Designing a minibinder against a Streptomyces GST N-terminal domain-containing protein

The target is a GST N-terminal domain-containing protein from Streptomyces, possibly a single domain of it: MPETTARSSLPCTPRIPCSADTPTPLVRGRIGVDRAGGFYPAPHRYELFLTEGCPESRALLSAVALLGLKGSVYVTTVPERPADAPEAHAALLSAYEATVHPFTGAPAVPALVDRWSGRLVSNHTADILDDLTGPLSEQVS

The starting design is a helical minibinder of 84 residues: DEDEDDDSMARIIRKLIKIAIIAARRFKEEREEEEEEEEEDEEEELIENIKEFRRFLRRHFPDFRPNDEEWEEFEEEFDDIIDD

A model of the two together, with the target as the first chain:
């Protein structure tokens, strides 16, 4: 069979980077009733985008489980290759584009997205943990 | 901010340990207030989530050395739940 393929140098799509590993702009919005951004706590409002190869994503997944938030916060695991989940990648990219002006890089995870406005709340893991622990846990009770 | 690249993951794990302690204490307080036997399903779910958190730490962060006081507090809270 004629398999005279050049030694594979195919262009690769960018991988979803983990926030700790990339120069993606830091977004530090917070959830709370007094926030200027209008990110009020509510069940079924926020979506957490994670990836398997990211230690910070694994930490956030554990926090969601420990806090009993699996029924209140949407969690979407995005494969490293955007082509494997193009809808999830497009949603994450749209949130970055709606929030960072201009946004020219690859969207990074972990990322907490407000599904109501389409805006990115935060890609700072410690802030996301604080929001899960406080405002978002008060809504689950 | 005080956290640099070297400390950011350690800071996150310390927050997780505190979250686990809070979850265990909240569960114990609810059990004391509600003496009815209808709470067994919630108890089993929390216990399983705490066990899974311990496995997560051992599997993914085997070299992590938490503050001994925080770790001891976590182990004590966890033992109280399991040993009852």
């Amino acid at each position: 069979m004629p398999e005279t393929t050049a030694r594979s140098s195919l262009p690769c799509t960018p991988r979803i980077p983990c926030s700790a590993d990339t120069p993606t702009p830091l977004v530090r919005g917070r959830i709370g009733v007094d926030r200027a951004g209008g990110f009020y706590p509510a069940p079924h409002r926020y979506e957490l985008f994670l990836t398997e190869g990211c230690p910070e994503s694994r930490a956030l997944l554990s926090a969601v489980a420990l806090l009993g938030l699996k029924g209140s916060v949407y969690v979407t695991t995005v494969p490293e290759r955007p082509a494997d989940a193009p809808e999830a990648h497009a949603a994450l990219l749209s949130a970055y584009e709606a929030t960072v002006h201009p946004f020219t890089g690859a969207p990074a995870v972990p990322a907490l997205v407000d599904r109501w406005s389409g805006r990115l709340v935060s890609n700072h893991t410690a802030d996301i943990l604080d929001d899960l622990t406080g405002p978002l846990s008060e809504q689950v009770s | 901010d005080e956290d640099e690249d070297d400390d950011s993951m350690a800071r996150i794990i310390r927050k997780l340990i505190k979250i686990a302690i809070i979850a265990a204490r909240r569960f114990k307080e609810e059990r004391e207030e509600e003496e009815e036997e209808e709470e067994e399903d919630e108890e089993e779910e929390l216990i399983e989530n705490i066990k899974e958190f311990r496995r997560f730490l051992r599997r993914h962060f085997p070299d992590f050395r938490p503050n001994d006081e925080e770790w001891e507090e976590f182990e004590e809270e966890f033992d109280d739940i399991i040993d009852d």

Every structure and every change in binding described here is calculated from predicted interfaces, and none is measured.

The binder's first helix lies across a largely nonpolar patch of the target. Its M9 rests on target P55 and E56, I12 on E56, T125 and L129, L16 on A59 and A63, and I19 on L66 and L67. Binder K15 lies against target A126 and L129 and forms a salt bridge with D130. From the second helix, N49 meets target A65 and F56 meets target R58. All mutations are in the binder, and each design is compared with its parent, the best design up to that point.

Design 1. I12L and I19F alter two first-helix residues, one touching target E56, T125 and L129, the other L66 and L67. The design ranks lower, and no reliable pose emerges. Both replacements are hydrophobic, so the difficulty may be shape: leucine branches differently, and phenylalanine needs more room.

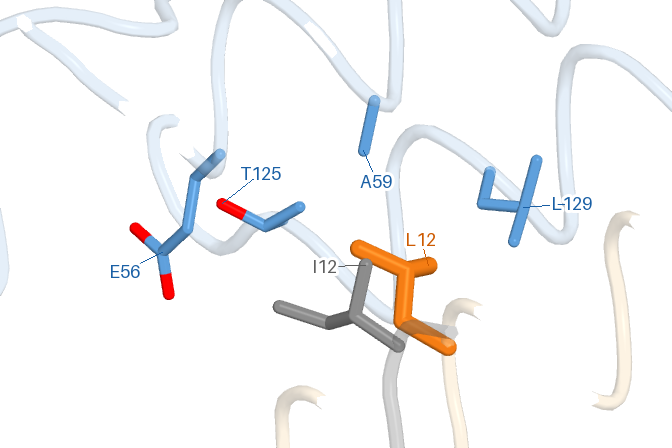
I12L near target E56, T125 and L129, with the old side chain in gray, the new one in orange and target residues in blue. These views use one predicted model apiece and draw its polar contacts as dashes; the text goes by what most predictions agree on, which may be fewer bonds.

Design 2. K15R replaces the lysine paired with target D130, and N49A trims the residue against target A65. The calculation favors the pair, and this becomes the parent. R15 keeps the salt bridge and lies along target L129 and D130, A49 still meets A65, and binder A20 gains contact with target L66. Arginine's broad charged tip may suit the aspartate, or alanine may let the helix settle closer.

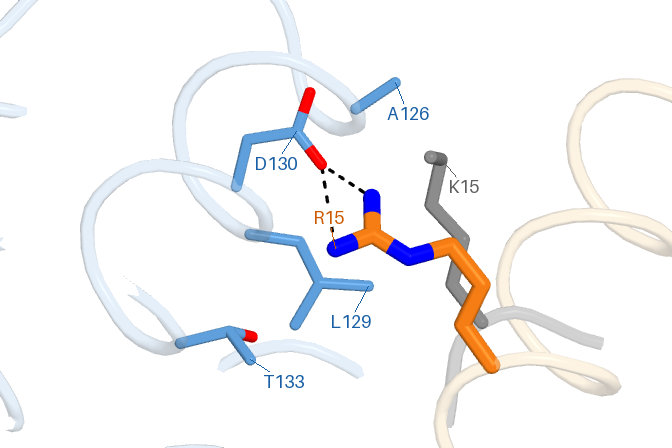
K15R beside target A126, L129, D130 and T133.

Design 3. A20D and A49I change the alanines facing target L66 and A65, respectively. The result is a far poorer predicted binder that cannot be placed with confidence. A charge against leucine and extra bulk in a close fit are both plausible causes.

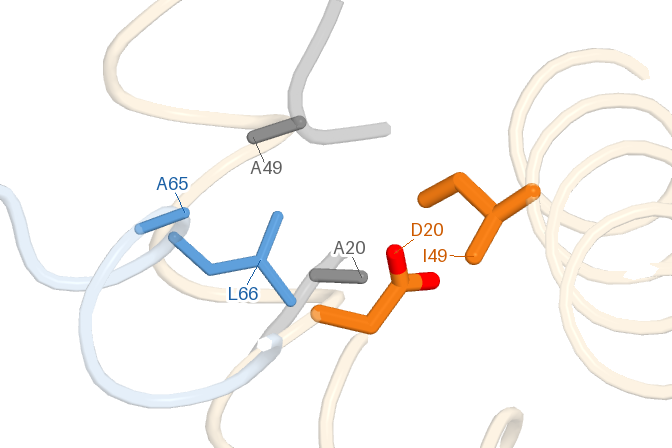
A20D and A49I with target A65 and L66.

Design 4. A20V enlarges an alanine resting on target L66, while I50A shortens a second-helix residue that only grazes it. This design is disfavored, and its pose is uncertain. Valine may crowd the contact, or losing isoleucine may loosen the packing between the binder's helices.

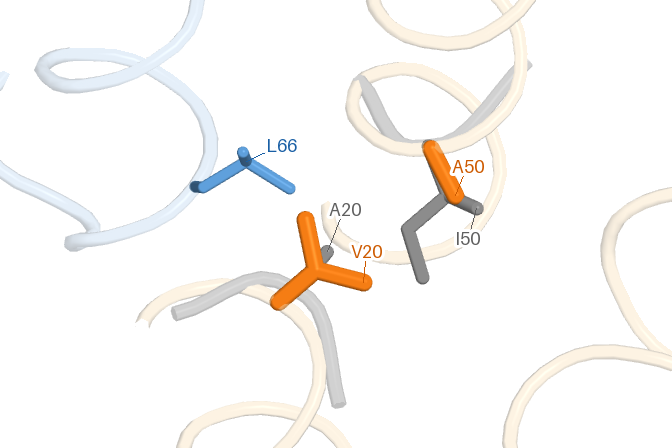
A20V and I50A around target L66.

Design 5. I19V shortens the side chain on target L66 and L67, and A49V enlarges the one on A65. The design ranks below its parent. V19 keeps both partners, V49 reaches target L66 as well as A65, and binder R15 adds a hydrogen bond to the backbone of target A126. The added contacts do not explain the decline, though valine may fill position 19 less well or fit position 49 too tightly.

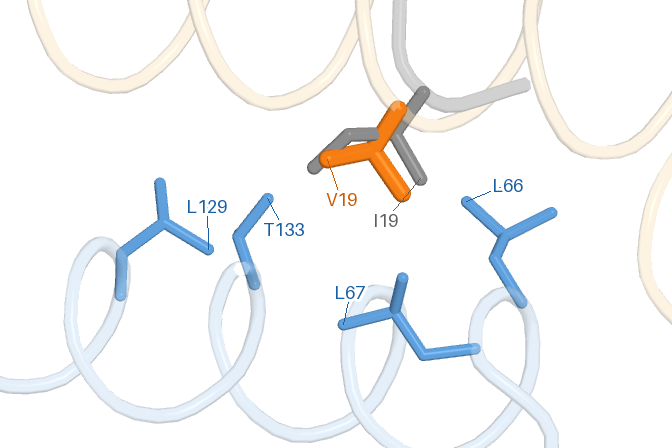
I19V near target L66, L67, L129 and T133.

Design 6. I12L, L16M, I19N and A49K change the residues on target T125, on A59 and A63, on L66 and L67, and on A65, respectively. The calculation strongly disfavors the set and finds no dependable pose. Polar asparagine and charged lysine probably suit this nonpolar surface badly, but no single mutation can be blamed.

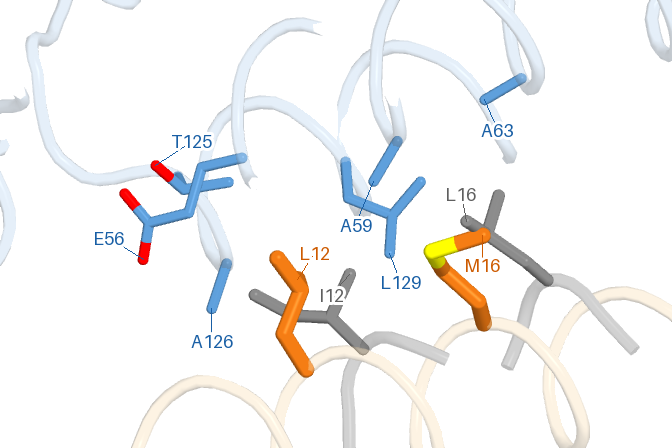
I12L and L16M facing target E56, A59, A63, T125 and L129.

Design 7. I12A shrinks the residue on target T125, and R15K restores lysine at L129 and D130. In the second helix, F53Y alters the ring on target L66, and F56W the ring on P55, R58 and A59. The design ranks far lower, with its placement unresolved. Lysine already formed the salt bridge in the starting design, so lost packing at 12 or the larger rings seem likelier to upset the pose.

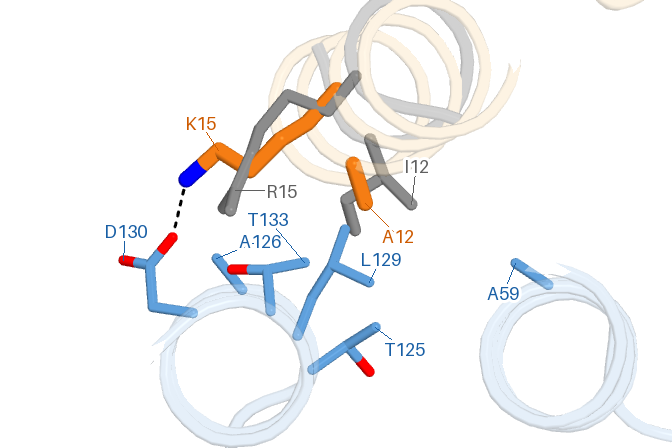
R15K and I12A near target T125, A126, L129 and D130.

Design 8. H60D, in the second helix, and D63E, in the third, replace residues with no steady hold on the target. This is a better predicted binder and takes over as parent. D60 forms a salt bridge with target R58, while E63 stays out of contact. The new charge pair may contribute, although its effect is not isolated.

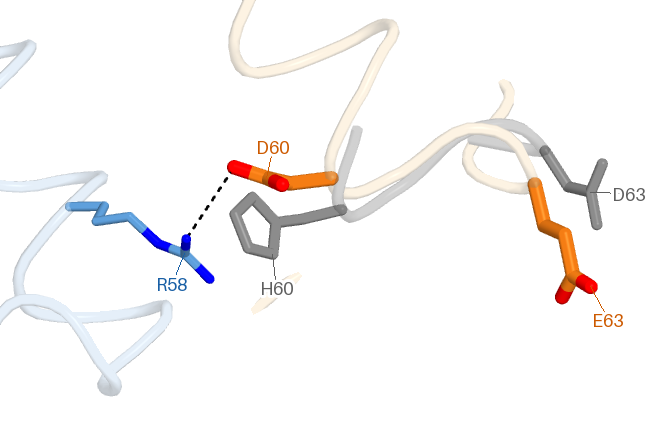
H60D and D63E with target R58.

Design 9. S8P changes a loop residue that brushes target E56, and E45R, K51R and I82A change residues off the interface. The design is disfavored. None of the new side chains makes a lasting target contact, so the cause is unclear and may lie in the binder's own fold.

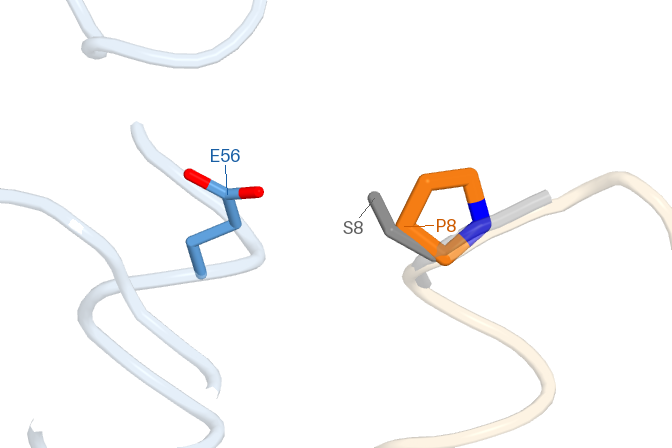
S8P near target E56.

Design 10. R15I replaces the arginine on target L129 and D130, and A23E replaces a first-helix alanine on L66. Together they rank far lower. I15 still touches target L129, which binder I12 now reaches too, but the salt bridge is gone and E23 only skims target L66. Nonpolar contact apparently cannot offset the combination of a lost charge pair and an acid beside leucine.

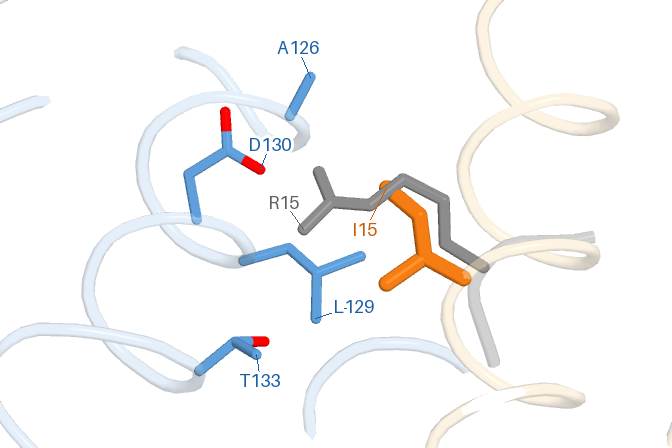
R15I beside target A126, L129, D130 and T133.

Design 11. E44R and P66R put arginines in the binder's second and third helices, at positions that do not engage the target. The design ranks higher, and both mutations are carried forward. Neither arginine makes steady contact, and binder F61 loses its contact with target P55. The interface offers no explanation, though reducing the binder's large negative charge or removing a helical proline might help.

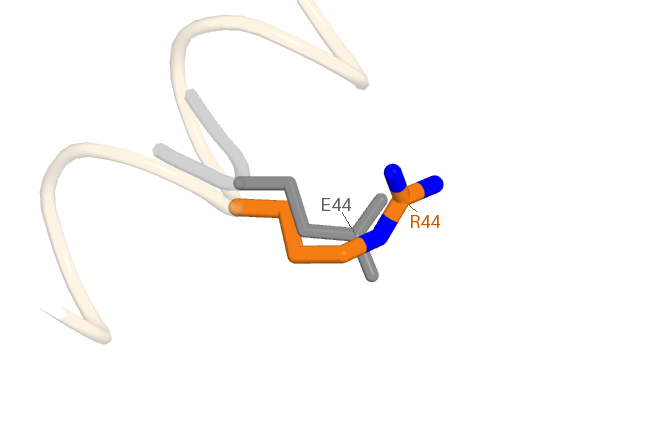
E44R, with no target residue close enough to draw.

Design 12. A23Q lengthens the alanine on target L66, and E33R reverses a charge further along the first helix, away from the target. The calculation strongly disfavors this design. Q23 only brushes target L66 and L67, and R33 stays clear. Since glutamine is neutral, position 23 may be sensitive to size or polarity even without a charge.

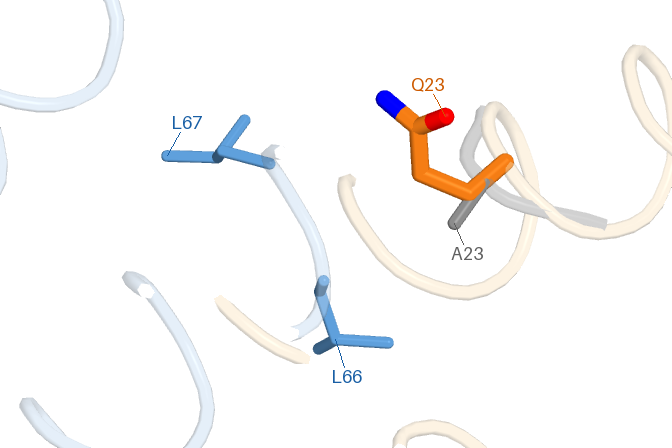
A23Q beside target L66 and L67.

Design 13. R15A truncates the arginine that lies on target L129 and pairs with D130, while L46V shortens a second-helix residue grazing A65 and L66. The outcome is a poorer predicted binder. A15 scarcely reaches target L129, and V46 has no stable contact. Losing the salt bridge probably matters, as in design 10, but packing is lost too.

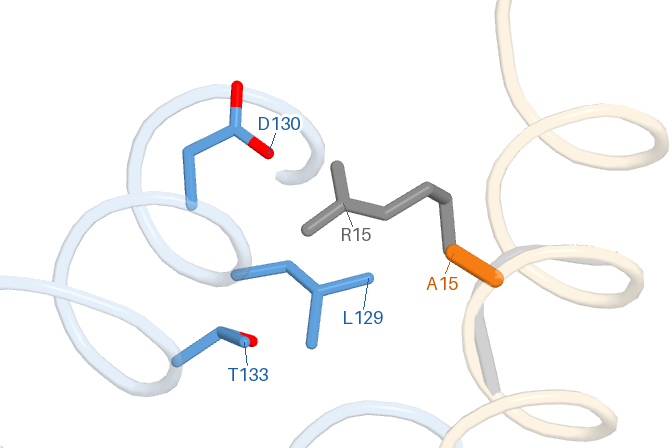
R15A near target L129, D130 and T133.

Design 14. L57A, in the second helix, comes with E73K, F78Y and D79E in the fourth, all at positions without steady target contact. The set is favored and gives the new parent. The replacements also stay off the interface, so the contacts do not account for the gain. An effect on the binder's packing or overall charge is possible.

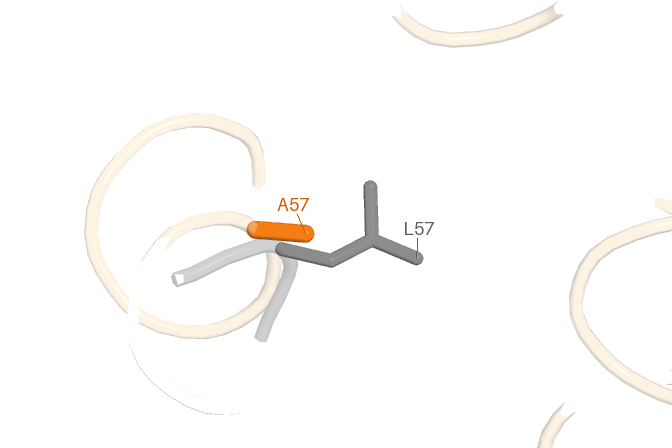
L57A, with no target residue near enough to show.

Design 15. A23Q again replaces the alanine on target L66, now alongside E48A at a second-helix position outside the interface. The design ranks far below the parent. Q23 makes only slight contact with target L66, and A48 has no steady partner. With glutamine present in two large declines beside different accompanying mutations, position 23 is the likely cause.

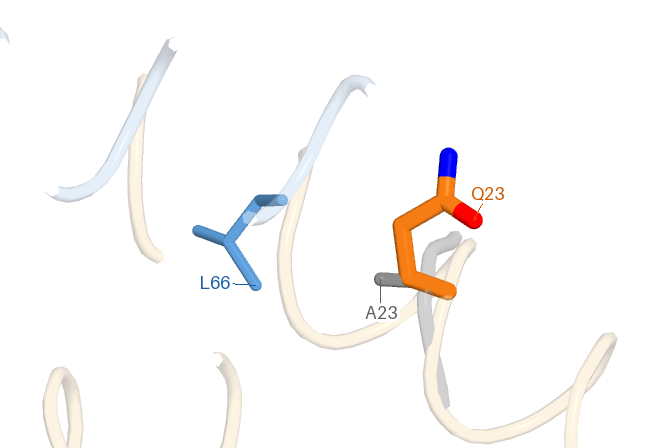
A23Q next to target L66.

Design 16. R15H changes the partner of target L129 and D130, L16T the residue on A59 and A63, and A49Y the one on A65 and L66. R59W removes a positive charge close to target R58. This is a much poorer predicted binder, with no trustworthy pose. Any relief from charge repulsion is presumably outweighed by a weakened charge pair, lost leucine packing or a bulky ring at 49.

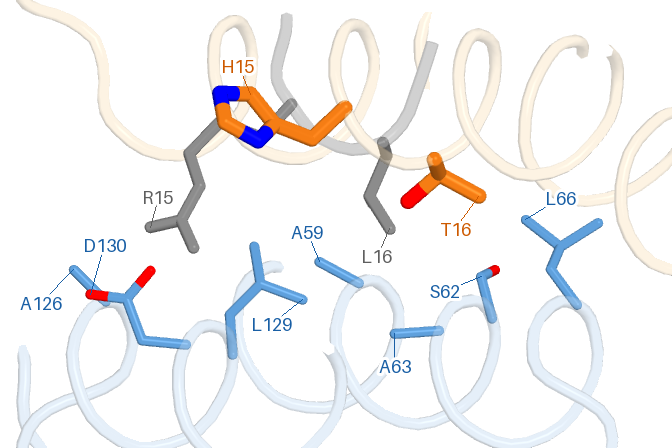
R15H and L16T laid onto the parent's pose, near target A59, A63, L129 and D130.

Design 17. I12L and L46I swap isomers at residues resting on target T125 and L66, respectively. The calculation disfavors the exchange. L12 keeps its contact with T125, but I46 only grazes target A65, L66 and G68, and binder A23 loses touch with L66. Different branching appears to loosen the fit around that leucine.

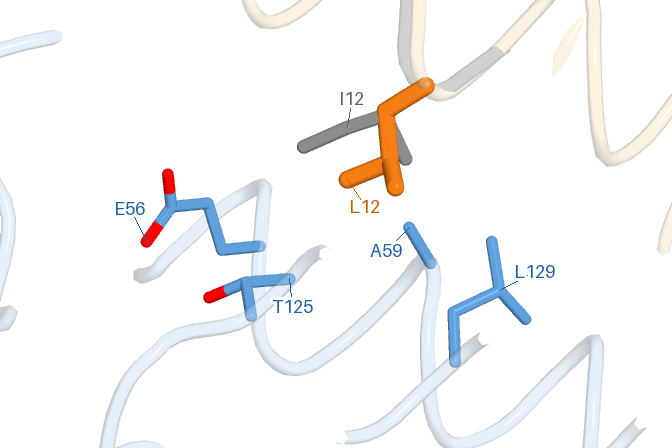
I12L near target E56, A59, T125 and L129, with the parent laid onto the new pose.

Design 18. M9F puts a ring in place of the first-helix methionine on target P55 and E56. D60N neutralizes the aspartate that by now only brushes target R58. The design ranks about level with the parent, which is retained. F9 keeps both contacts and adds target A59, while N60 has no steady partner. Either both mutations are tolerated or their effects cancel, so the acid at 60 does not look essential.

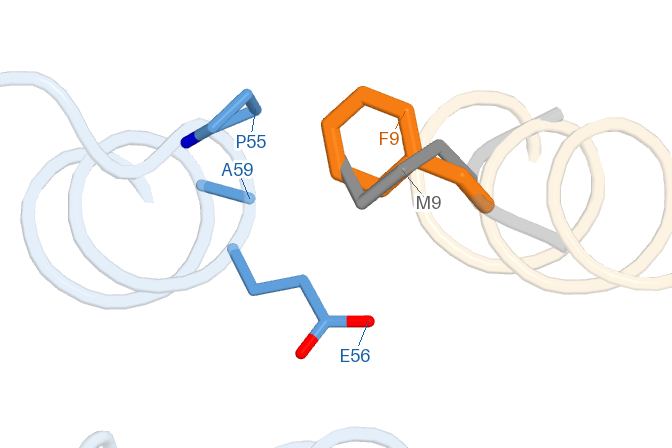
M9F against target P55, E56 and A59.

Design 14 is the best overall, ranking far above the start with a confidently predicted interface. It carries K15R, E44R, N49A, L57A, H60D, D63E, P66R, E73K, F78Y and D79E: DEDEDDDSMARIIRRLIKIAIIAARRFKEEREEEEEEEEEDEERELIEAIKEFRRFARRDFPEFRRNDEEWEKFEEEYEDIIDD

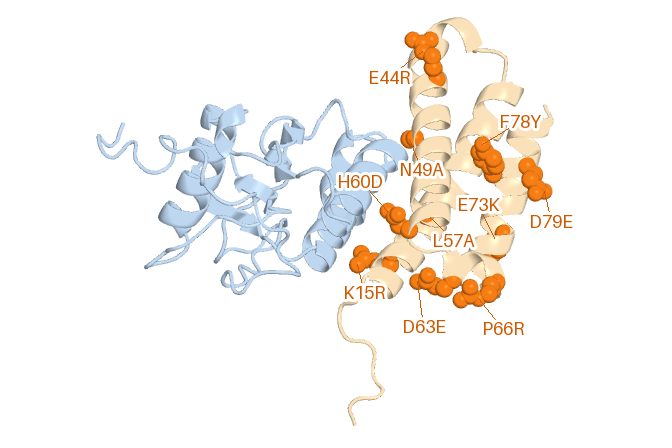
The final complex, with the target in pale blue, the binder in pale orange and side chains that differ from the start as orange spheres.

The predictions favor a close nonpolar fit around target L66, supplied by binder I19, A20, A23, L46, A49 and F53. Along the first helix, L16 covers target A59 and A63, I12 meets T125, and M9 covers P55 and E56, where phenylalanine also seems acceptable. Binder F56 lies on target R58 and A59. At the edges, the favored design pairs binder R15 with target D130 and hydrogen-bonds binder D7 to target H124, a contact no mutation probes.

Because mutations always come in groups, the preferences are inferences. The calculation favors alanine at binder positions 20, 23 and 49, isoleucine at 12 and 19, leucine at 16 and 46, and a long positive side chain at 15. It disfavors designs that enlarge those alanines, bring polar or charged groups against target L66, or give up the D130 salt bridge, and even conservative hydrophobic swaps in this patch accompany lower ranks. Mutations away from the interface can improve predicted binding, but not consistently, and for reasons the contacts do not reveal.